# Nanobody designs against a Chloroflexota EthD domain-containing protein

Target, an EthD domain-containing protein from Chloroflexota: MQKLVFVLQLRDDMGREEALRYWREAHGPIACKLPGLKKYVQDHATAALEGDLQFGGVAELWFDSREALESALASPEWRATLADVPNFAVLERSWGALVDEVAVV

Starting nanobody, numbered sequentially along the chain: EVQLVESGGGLVQPGGSLRLSCAASGRISSSDDMGWFRQAPGKGRELVASIFDDRGSTYYPDSVEGRFTISRDNAKRMVYLQMNSLRAEDTAVYYCAAWEVTSPFDLTSYWGQGTQVTVSS

This is the structural model for those sequences.
Amino acid sequence: MQKLVFVLQLRDDMGREEALRYWREAHGPIACKLPGLKKYVQDHATAALEGDLQFGGVAELWFDSREALESALASPEWRATLADVPNFAVLERSWGALVDEVAVV
Amino acid sequence: EVQLVESGGGLVQPGGSLRLSCAASGRISSSDDMGWFRQAPGKGRELVASIFDDRGSTYYPDSVEGRFTISRDNAKRMVYLQMNSLRAEDTAVYYCAAWEVTSPFDLTSYWGQGTQVTVSS
């Protein structure tokens, strides 16, 4: 399994609840069309452990292989997914990475 | 340089209809996504319709589903928003927007100047 992780910053000209609803209900179905996508999880941040919340949440996307992930990134569905991000989040203030998922327990 | 120019806004009665147009110029690919947003006074900017890539896939929030229809004419570089059964809460400035994906993790945003839609008795 190969995993893509994004830490998303929500739009500040949009209420937090509204942006999270968009992410769940509008963006989610778009991202679900990605070819080779095996699992998609949205982690909606609900409370900071200290101070104020610093981000909106984390998107986690699983693919069978690096090759499957790279094919998805080259797809029209990826272009649609990325182009939809500005409707609820700020891409240039968000962070993404390819990760190895290590189950410790 | 990409430019987006909206037209078709105005004053309309509740239950009425308007059609907004957005003319795109410059280097926007026909495969880029486009959409309409609106902003009422004192509120954040709300997405009201998106049209994706060459198959014409669309999205609408619940507040406008069944009343608004986005469409695209790629040959004319035009995007339209047909607004039917208009309500007072639809009163806002409507913006056309486009996003050009420049790499798997980057895009450029383009916005029009906005067009006012006012729904009042």

All structures and effects on binding here were computed guesses, presumably reasonable but never measured.

## Design 1: V101D

V101D in CDR3 was predicted to reduce affinity. It replaced a hydrophobic side chain with a charged one, but neither this design nor the starting nanobody docked convincingly, so contacts offered no explanation.

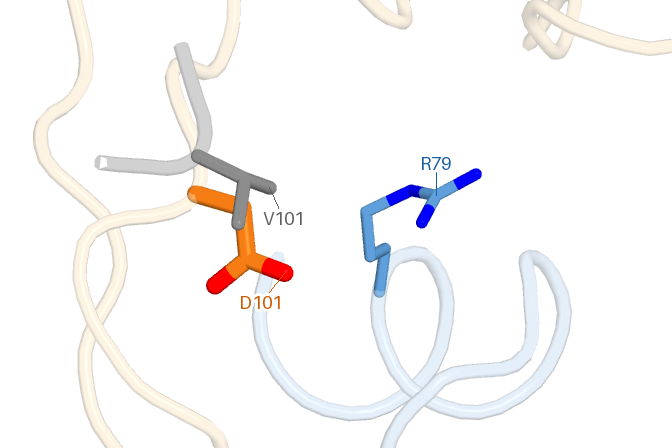
V101D near target Arg79, with the old binder overlaid on the new pose (old side chain gray, new orange, target residues blue). Only one of the repeated predictions is pictured each time, with dashes for its possible hydrogen bonds; the text goes by what most predictions agree on, which may be fewer bonds.

## Design 2: S50E+F105E

S50E+F105E was expected to lower affinity. The pair added acidic side chains to CDR2 and CDR3, and with placement still uncertain, neither could be singled out.

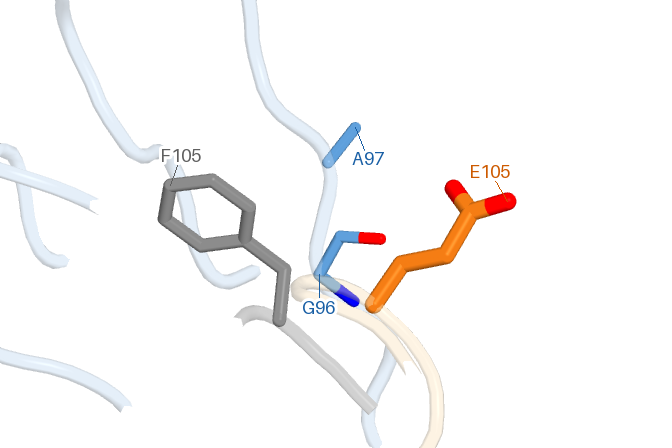
F105E near target Gly96 and Ala97, with the old binder overlaid on the new pose.

## Design 3: Y59P

After Y59P in CDR2, predicted affinity was about the same. Without a reliable complex, this said little about the tyrosine's value.

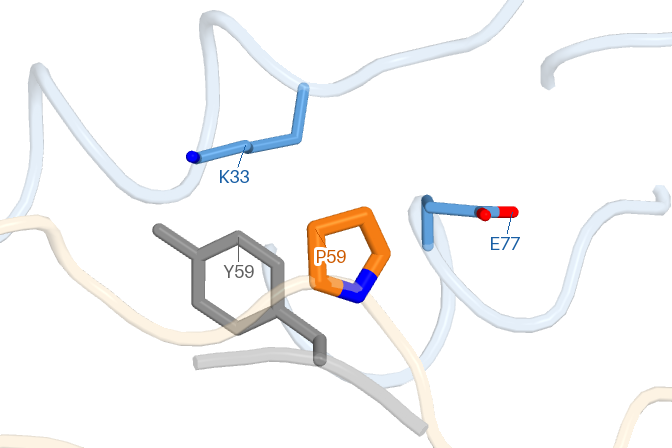
Y59P near target Lys33 and Glu77, with the old binder overlaid on the new pose.

## Design 4: V101K+L107E

V101K+L107E was modelled as affinity-reducing. Two hydrophobic CDR3 residues became charged, and docking remained too uncertain to explain the loss.

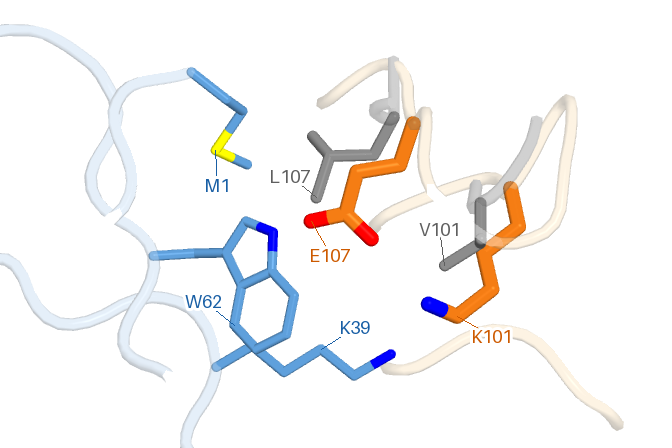
V101K+L107E near target Met1, Lys39 and Trp62, with the old binder overlaid on the new pose.

## Design 5: S31R

S31R in CDR1 was expected to leave affinity roughly intact. The long cationic side chain brought no definite binding mode, and the starting nanobody remained the running best.

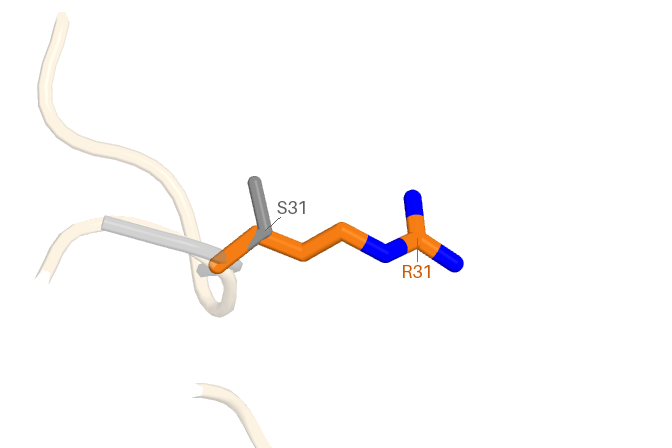
S31R, with the old binder overlaid on the new pose and no target residue close enough to draw.

## Design 6: F52S

After F52S in CDR2, predicted affinity was far higher. A credible complex appeared, with binder Ser52 resting against target Pro76. Removing the bulky ring probably let CDR2 approach this helix. The design became the running best.

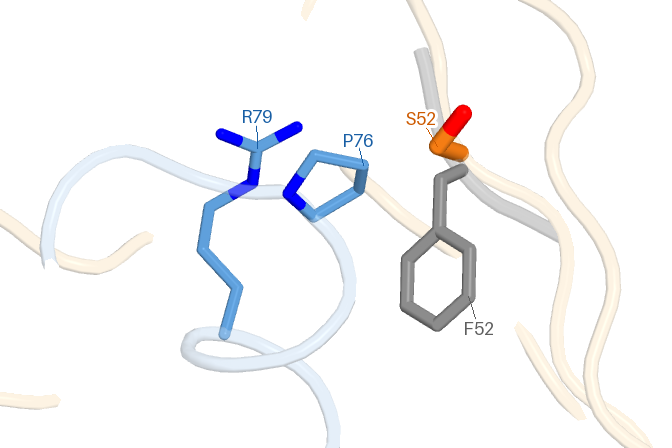
F52S near target Pro76 and Arg79, with the old binder overlaid on the new pose.

## Design 7: F105I

F105I in CDR3 was modelled as affinity-enhancing. Binder Phe105 had contacted target Phe6 and Trp78, whereas isoleucine kept only Phe6. The smaller branched side chain may have fitted this hydrophobic site better, though the contacts alone did not explain the gain. F105I joined F52S in the running best.

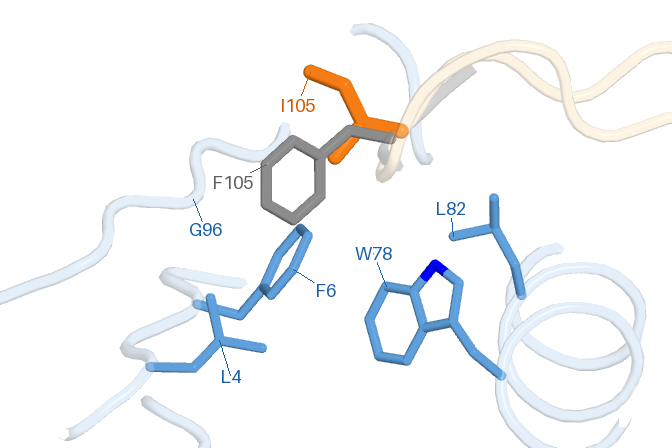
F105I among target Leu4, Phe6, Trp78, Leu82 and Gly96.

## Design 8: R55D+I105F

R55D+I105F was expected to leave affinity about unchanged. In CDR2, Arg55 had lain against target Pro76, which aspartate only grazed. The restored Phe105 reached target Trp78 and Gly96 as well as Phe6. The mutations may have offset each other, and neither was kept.

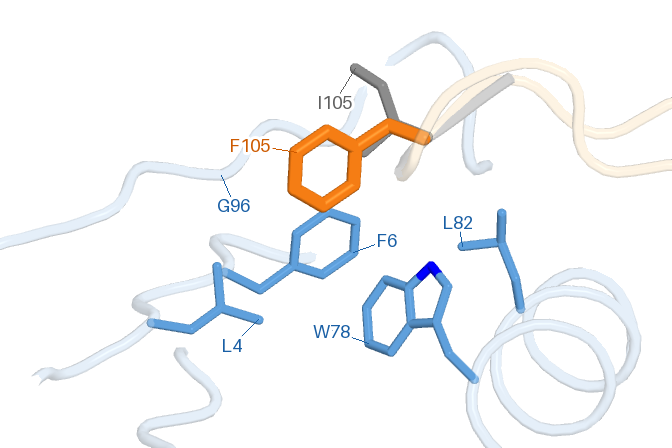
I105F among target Leu4, Phe6, Trp78, Leu82 and Gly96.

## Design 9: S52Y

After S52Y, predicted affinity was much lower. The tyrosine touched target Arg79 as well as Pro76, but the nanobody shifted. Arg79 lost its salt bridge to binder Asp54, along with its side-chain contact and backbone hydrogen bond with binder Trp99. Together with the original phenylalanine, this suggested that position 52 had too little room for an aromatic ring.

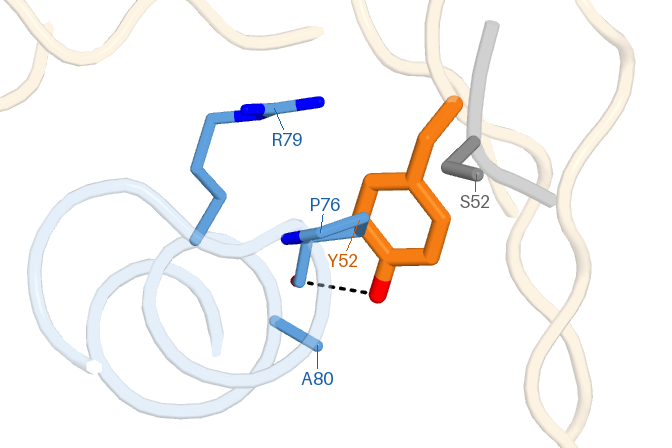
S52Y beside target Pro76, Arg79 and Ala80.

## Design 10: D33M+S57N

D33M+S57N was predicted to reduce affinity sharply. In CDR1, Asp33 had formed a salt bridge with target Arg79, whereas neutral methionine lay against Ala83 and Asp84. In CDR2, Ser57 had met target Pro76, while asparagine only brushed Ile30 and Lys33.

The nanobody moved, and binder Asp32 paired with Arg79 while Asp54 let go. Losing the Asp33 charge was a plausible cause, but this design did not isolate it.

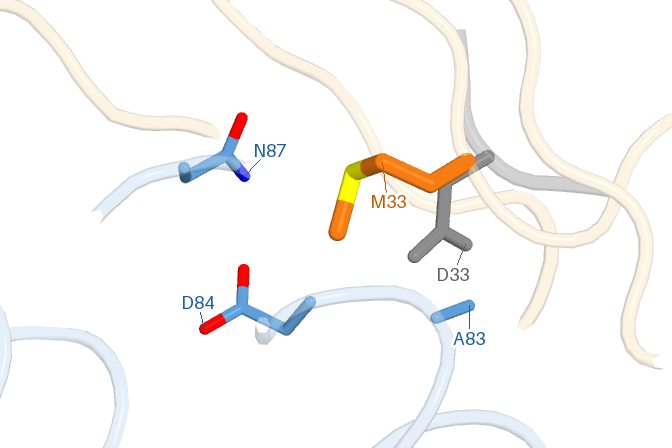
D33M near target Ala83, Asp84 and Asn87, with the old binder overlaid on the new pose.

## Design 11: D32Y

D32Y in CDR1 was expected to lower affinity greatly. Neither side chain touched the target consistently, yet the nanobody shifted, separating its Leu47, Ser52 and Asp54 from target Ile30, Pro76 and Arg79, respectively. The effect was presumably indirect, perhaps through loop shape or the loss of negative charge.

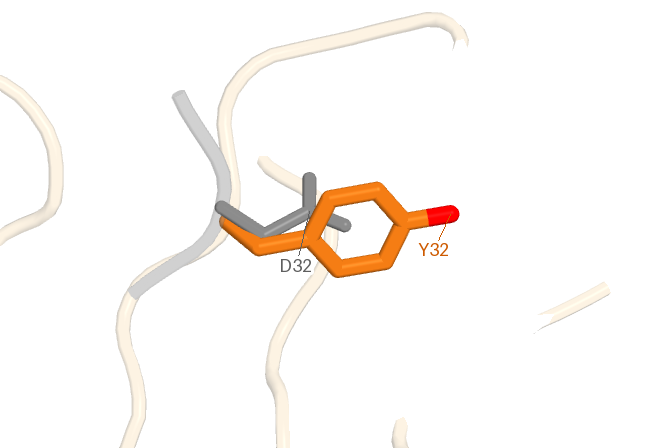
D32Y, with the old binder overlaid on the new pose and no target residue close enough to draw.

## Design 12: D33E+S50T

After D33E+S50T, predicted affinity was far lower. Binder Asp33 had paired with target Arg79 and Ser50 had skimmed Ala80, but the new design could not be placed reliably. Either glutamate's extra length or threonine's added methyl could have crowded the interface. Keeping the charge was not enough in this pair.

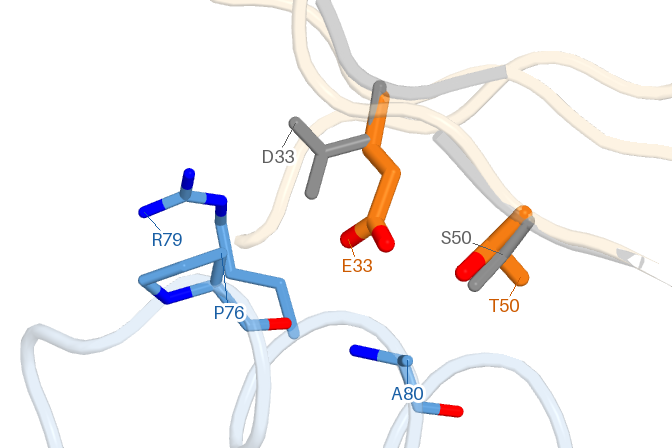
D33E+S50T near target Pro76, Arg79 and Ala80, with the variant overlaid on the earlier design's pose.

## Design 13: D106T

D106T in CDR3 was modelled as strongly affinity-reducing. Both side chains made only marginal contact with target Leu82, so the interface did not account for the drop. Aspartate may have supported the loop's conformation.

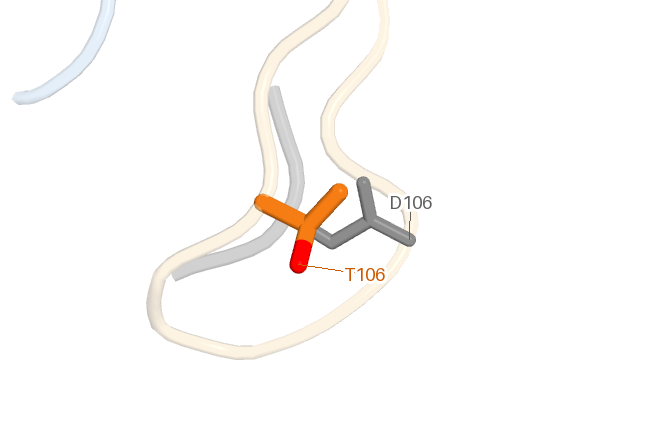
D106T, with no target residue close enough to draw.

## Design 14: P104V+S109M

P104V+S109M in CDR3 was expected to raise affinity. Binder Val104 kept proline's contact with target Leu73 and its backbone hydrogen bond to Trp78, and also nestled against that tryptophan. Met109 reached target Ala83, where serine had made no lasting contact.

The added hydrophobic contact probably helped, although neither mutation was tested alone. The gain came even though binder Asp54 lost its salt bridge with target Arg79 and binder Arg45 approached the similarly charged target Arg11. Both mutations entered the running best.

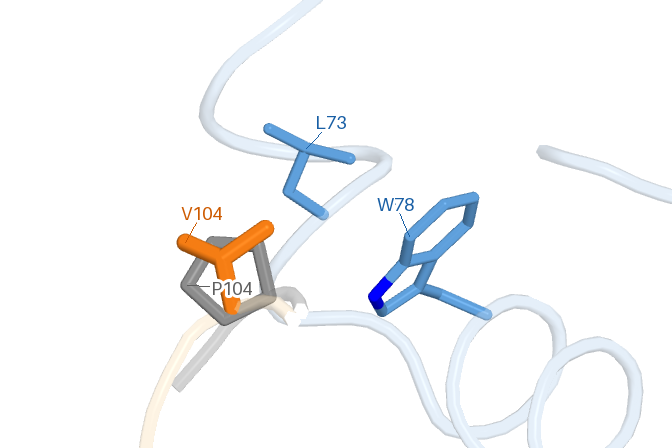
P104V beside target Leu73 and Trp78.

## Design 15: I105F+M109F

After I105F+M109F, predicted affinity was much lower. Binder Phe105 added target Gly96 to the Phe6 contact, and Phe109 still met Ala83. However, the nanobody shifted, pulling framework Phe37 off target Asn87 and rearranging the hydrogen bonding of framework Arg45. The rigid rings may have been too bulky together, though their separate effects were unresolved.

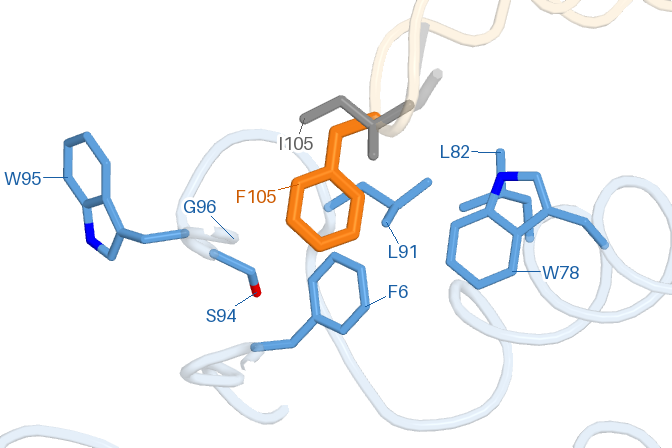
I105F among target Phe6, Trp78, Leu82, Leu91, Ser94, Trp95 and Gly96.

## Design 16: V104D

V104D was modelled as roughly affinity-neutral. Aspartate gave up valine's nonpolar contacts with target Leu73 and Trp78, and binder Leu107 left target Pro86, but the backbone hydrogen bond to Trp78 survived. That bond may have mattered more than the side chain. Binder Arg45 also withdrew from target Arg11, possibly easing repulsion. Valine stayed.

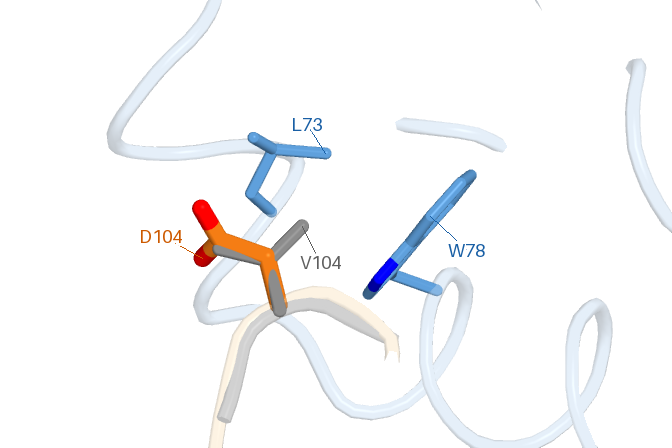
V104D beside target Leu73 and Trp78.

## Design 17: D33G

D33G was expected to lower affinity sharply. Glycine lost both the salt bridge and the close contact with target Arg79, and the nanobody docked differently. This single mutation supported Asp33 as an anchor, in line with both earlier replacements, although glycine's flexibility could also have contributed.

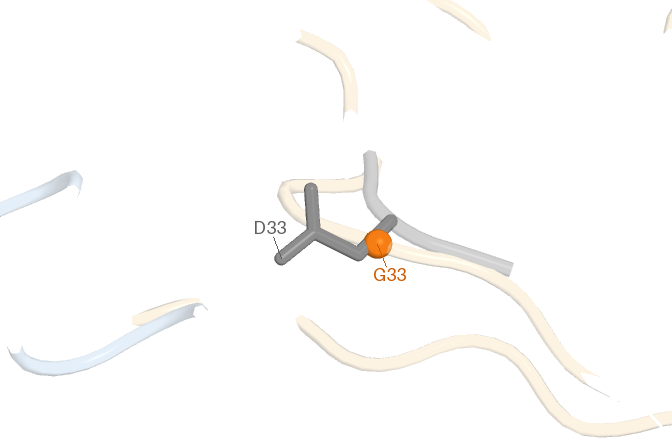
D33G, with the old binder overlaid on the new pose and no target residue close enough to draw.

## Design 18: V104F

After V104F, predicted affinity was about the same. Phenylalanine retained target Leu73 and the backbone hydrogen bond to Trp78, but lost valine's side-chain contact with that tryptophan. The position again appeared tolerant, and the running best was unchanged.

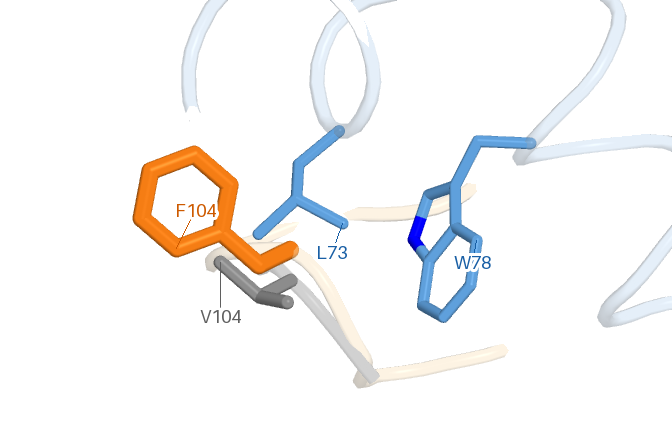
V104F beside target Leu73 and Trp78.

## Design 19: Y59W

Y59W in CDR2 was predicted to reduce affinity greatly. Binder Tyr59 had covered target Pro29, Ile30 and Lys33, and tryptophan lost Pro29. Framework Phe37 also left target Asn87, while Arg45 rearranged its hydrogen bonds. The larger ring probably sat less well on this helix. The earlier tolerance of proline, seen before a reliable complex existed, offered little guidance here.

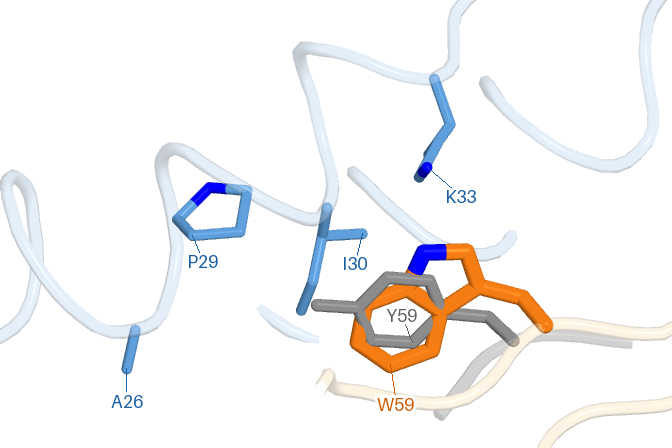
Y59W beside target Ala26, Pro29, Ile30 and Lys33.

## The final design and what the target favored

The overall best was design 14, carrying F52S+P104V+F105I+S109M. It had a confidently modelled interface and far higher predicted affinity than the start.

Final sequence: EVQLVESGGGLVQPGGSLRLSCAASGRISSSDDMGWFRQAPGKGRELVASISDDRGSTYYPDSVEGRFTISRDNAKRMVYLQMNSLRAEDTAVYYCAAWEVTSVIDLTMYWGQGTQVTVSS

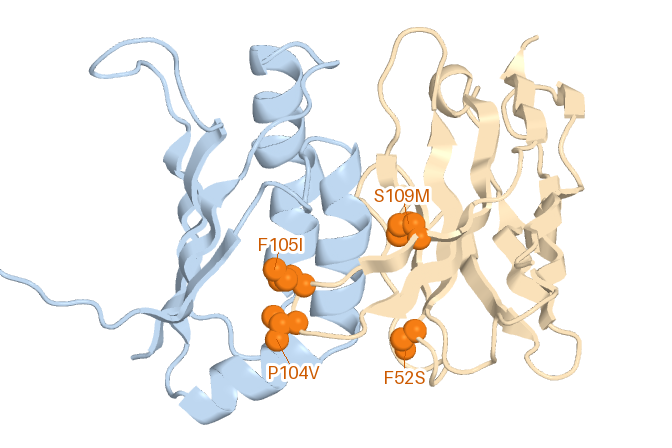
The whole final complex, with the target pale blue, the binder pale orange and side chains differing from the start as orange spheres.

The predictions favored a close fit around the target helix running from Pro76 to Asn87. Target Arg79 was central, forming salt bridges with binder Asp33 and Asp53 and contacting Trp99 and Val101. Aspartate was preferred at binder position 33, and a small serine at 52, beside target Pro76.

In CDR3, the predictions favored aliphatic side chains: Ile105 against target Phe6 and, in the best design, Met109 against Ala83 and Leu107 across Leu82, Ala83, Pro86 and Leu91. Position 104 accepted varied side chains, all keeping the backbone hydrogen bond to target Trp78. Binder Tyr59 suited the neighboring helix at Pro29, Ile30 and Lys33, while framework Phe37, Arg45, Glu46 and Leu47 extended the interface over target Asn87, Tyr22 and Ile30.

The predictions argued against aromatic rings at binder position 52, tryptophan at 59 and paired phenylalanines at 105 and 109. They also favored keeping Asp32 and Asp106, whose replacements were costly despite little direct contact with the target.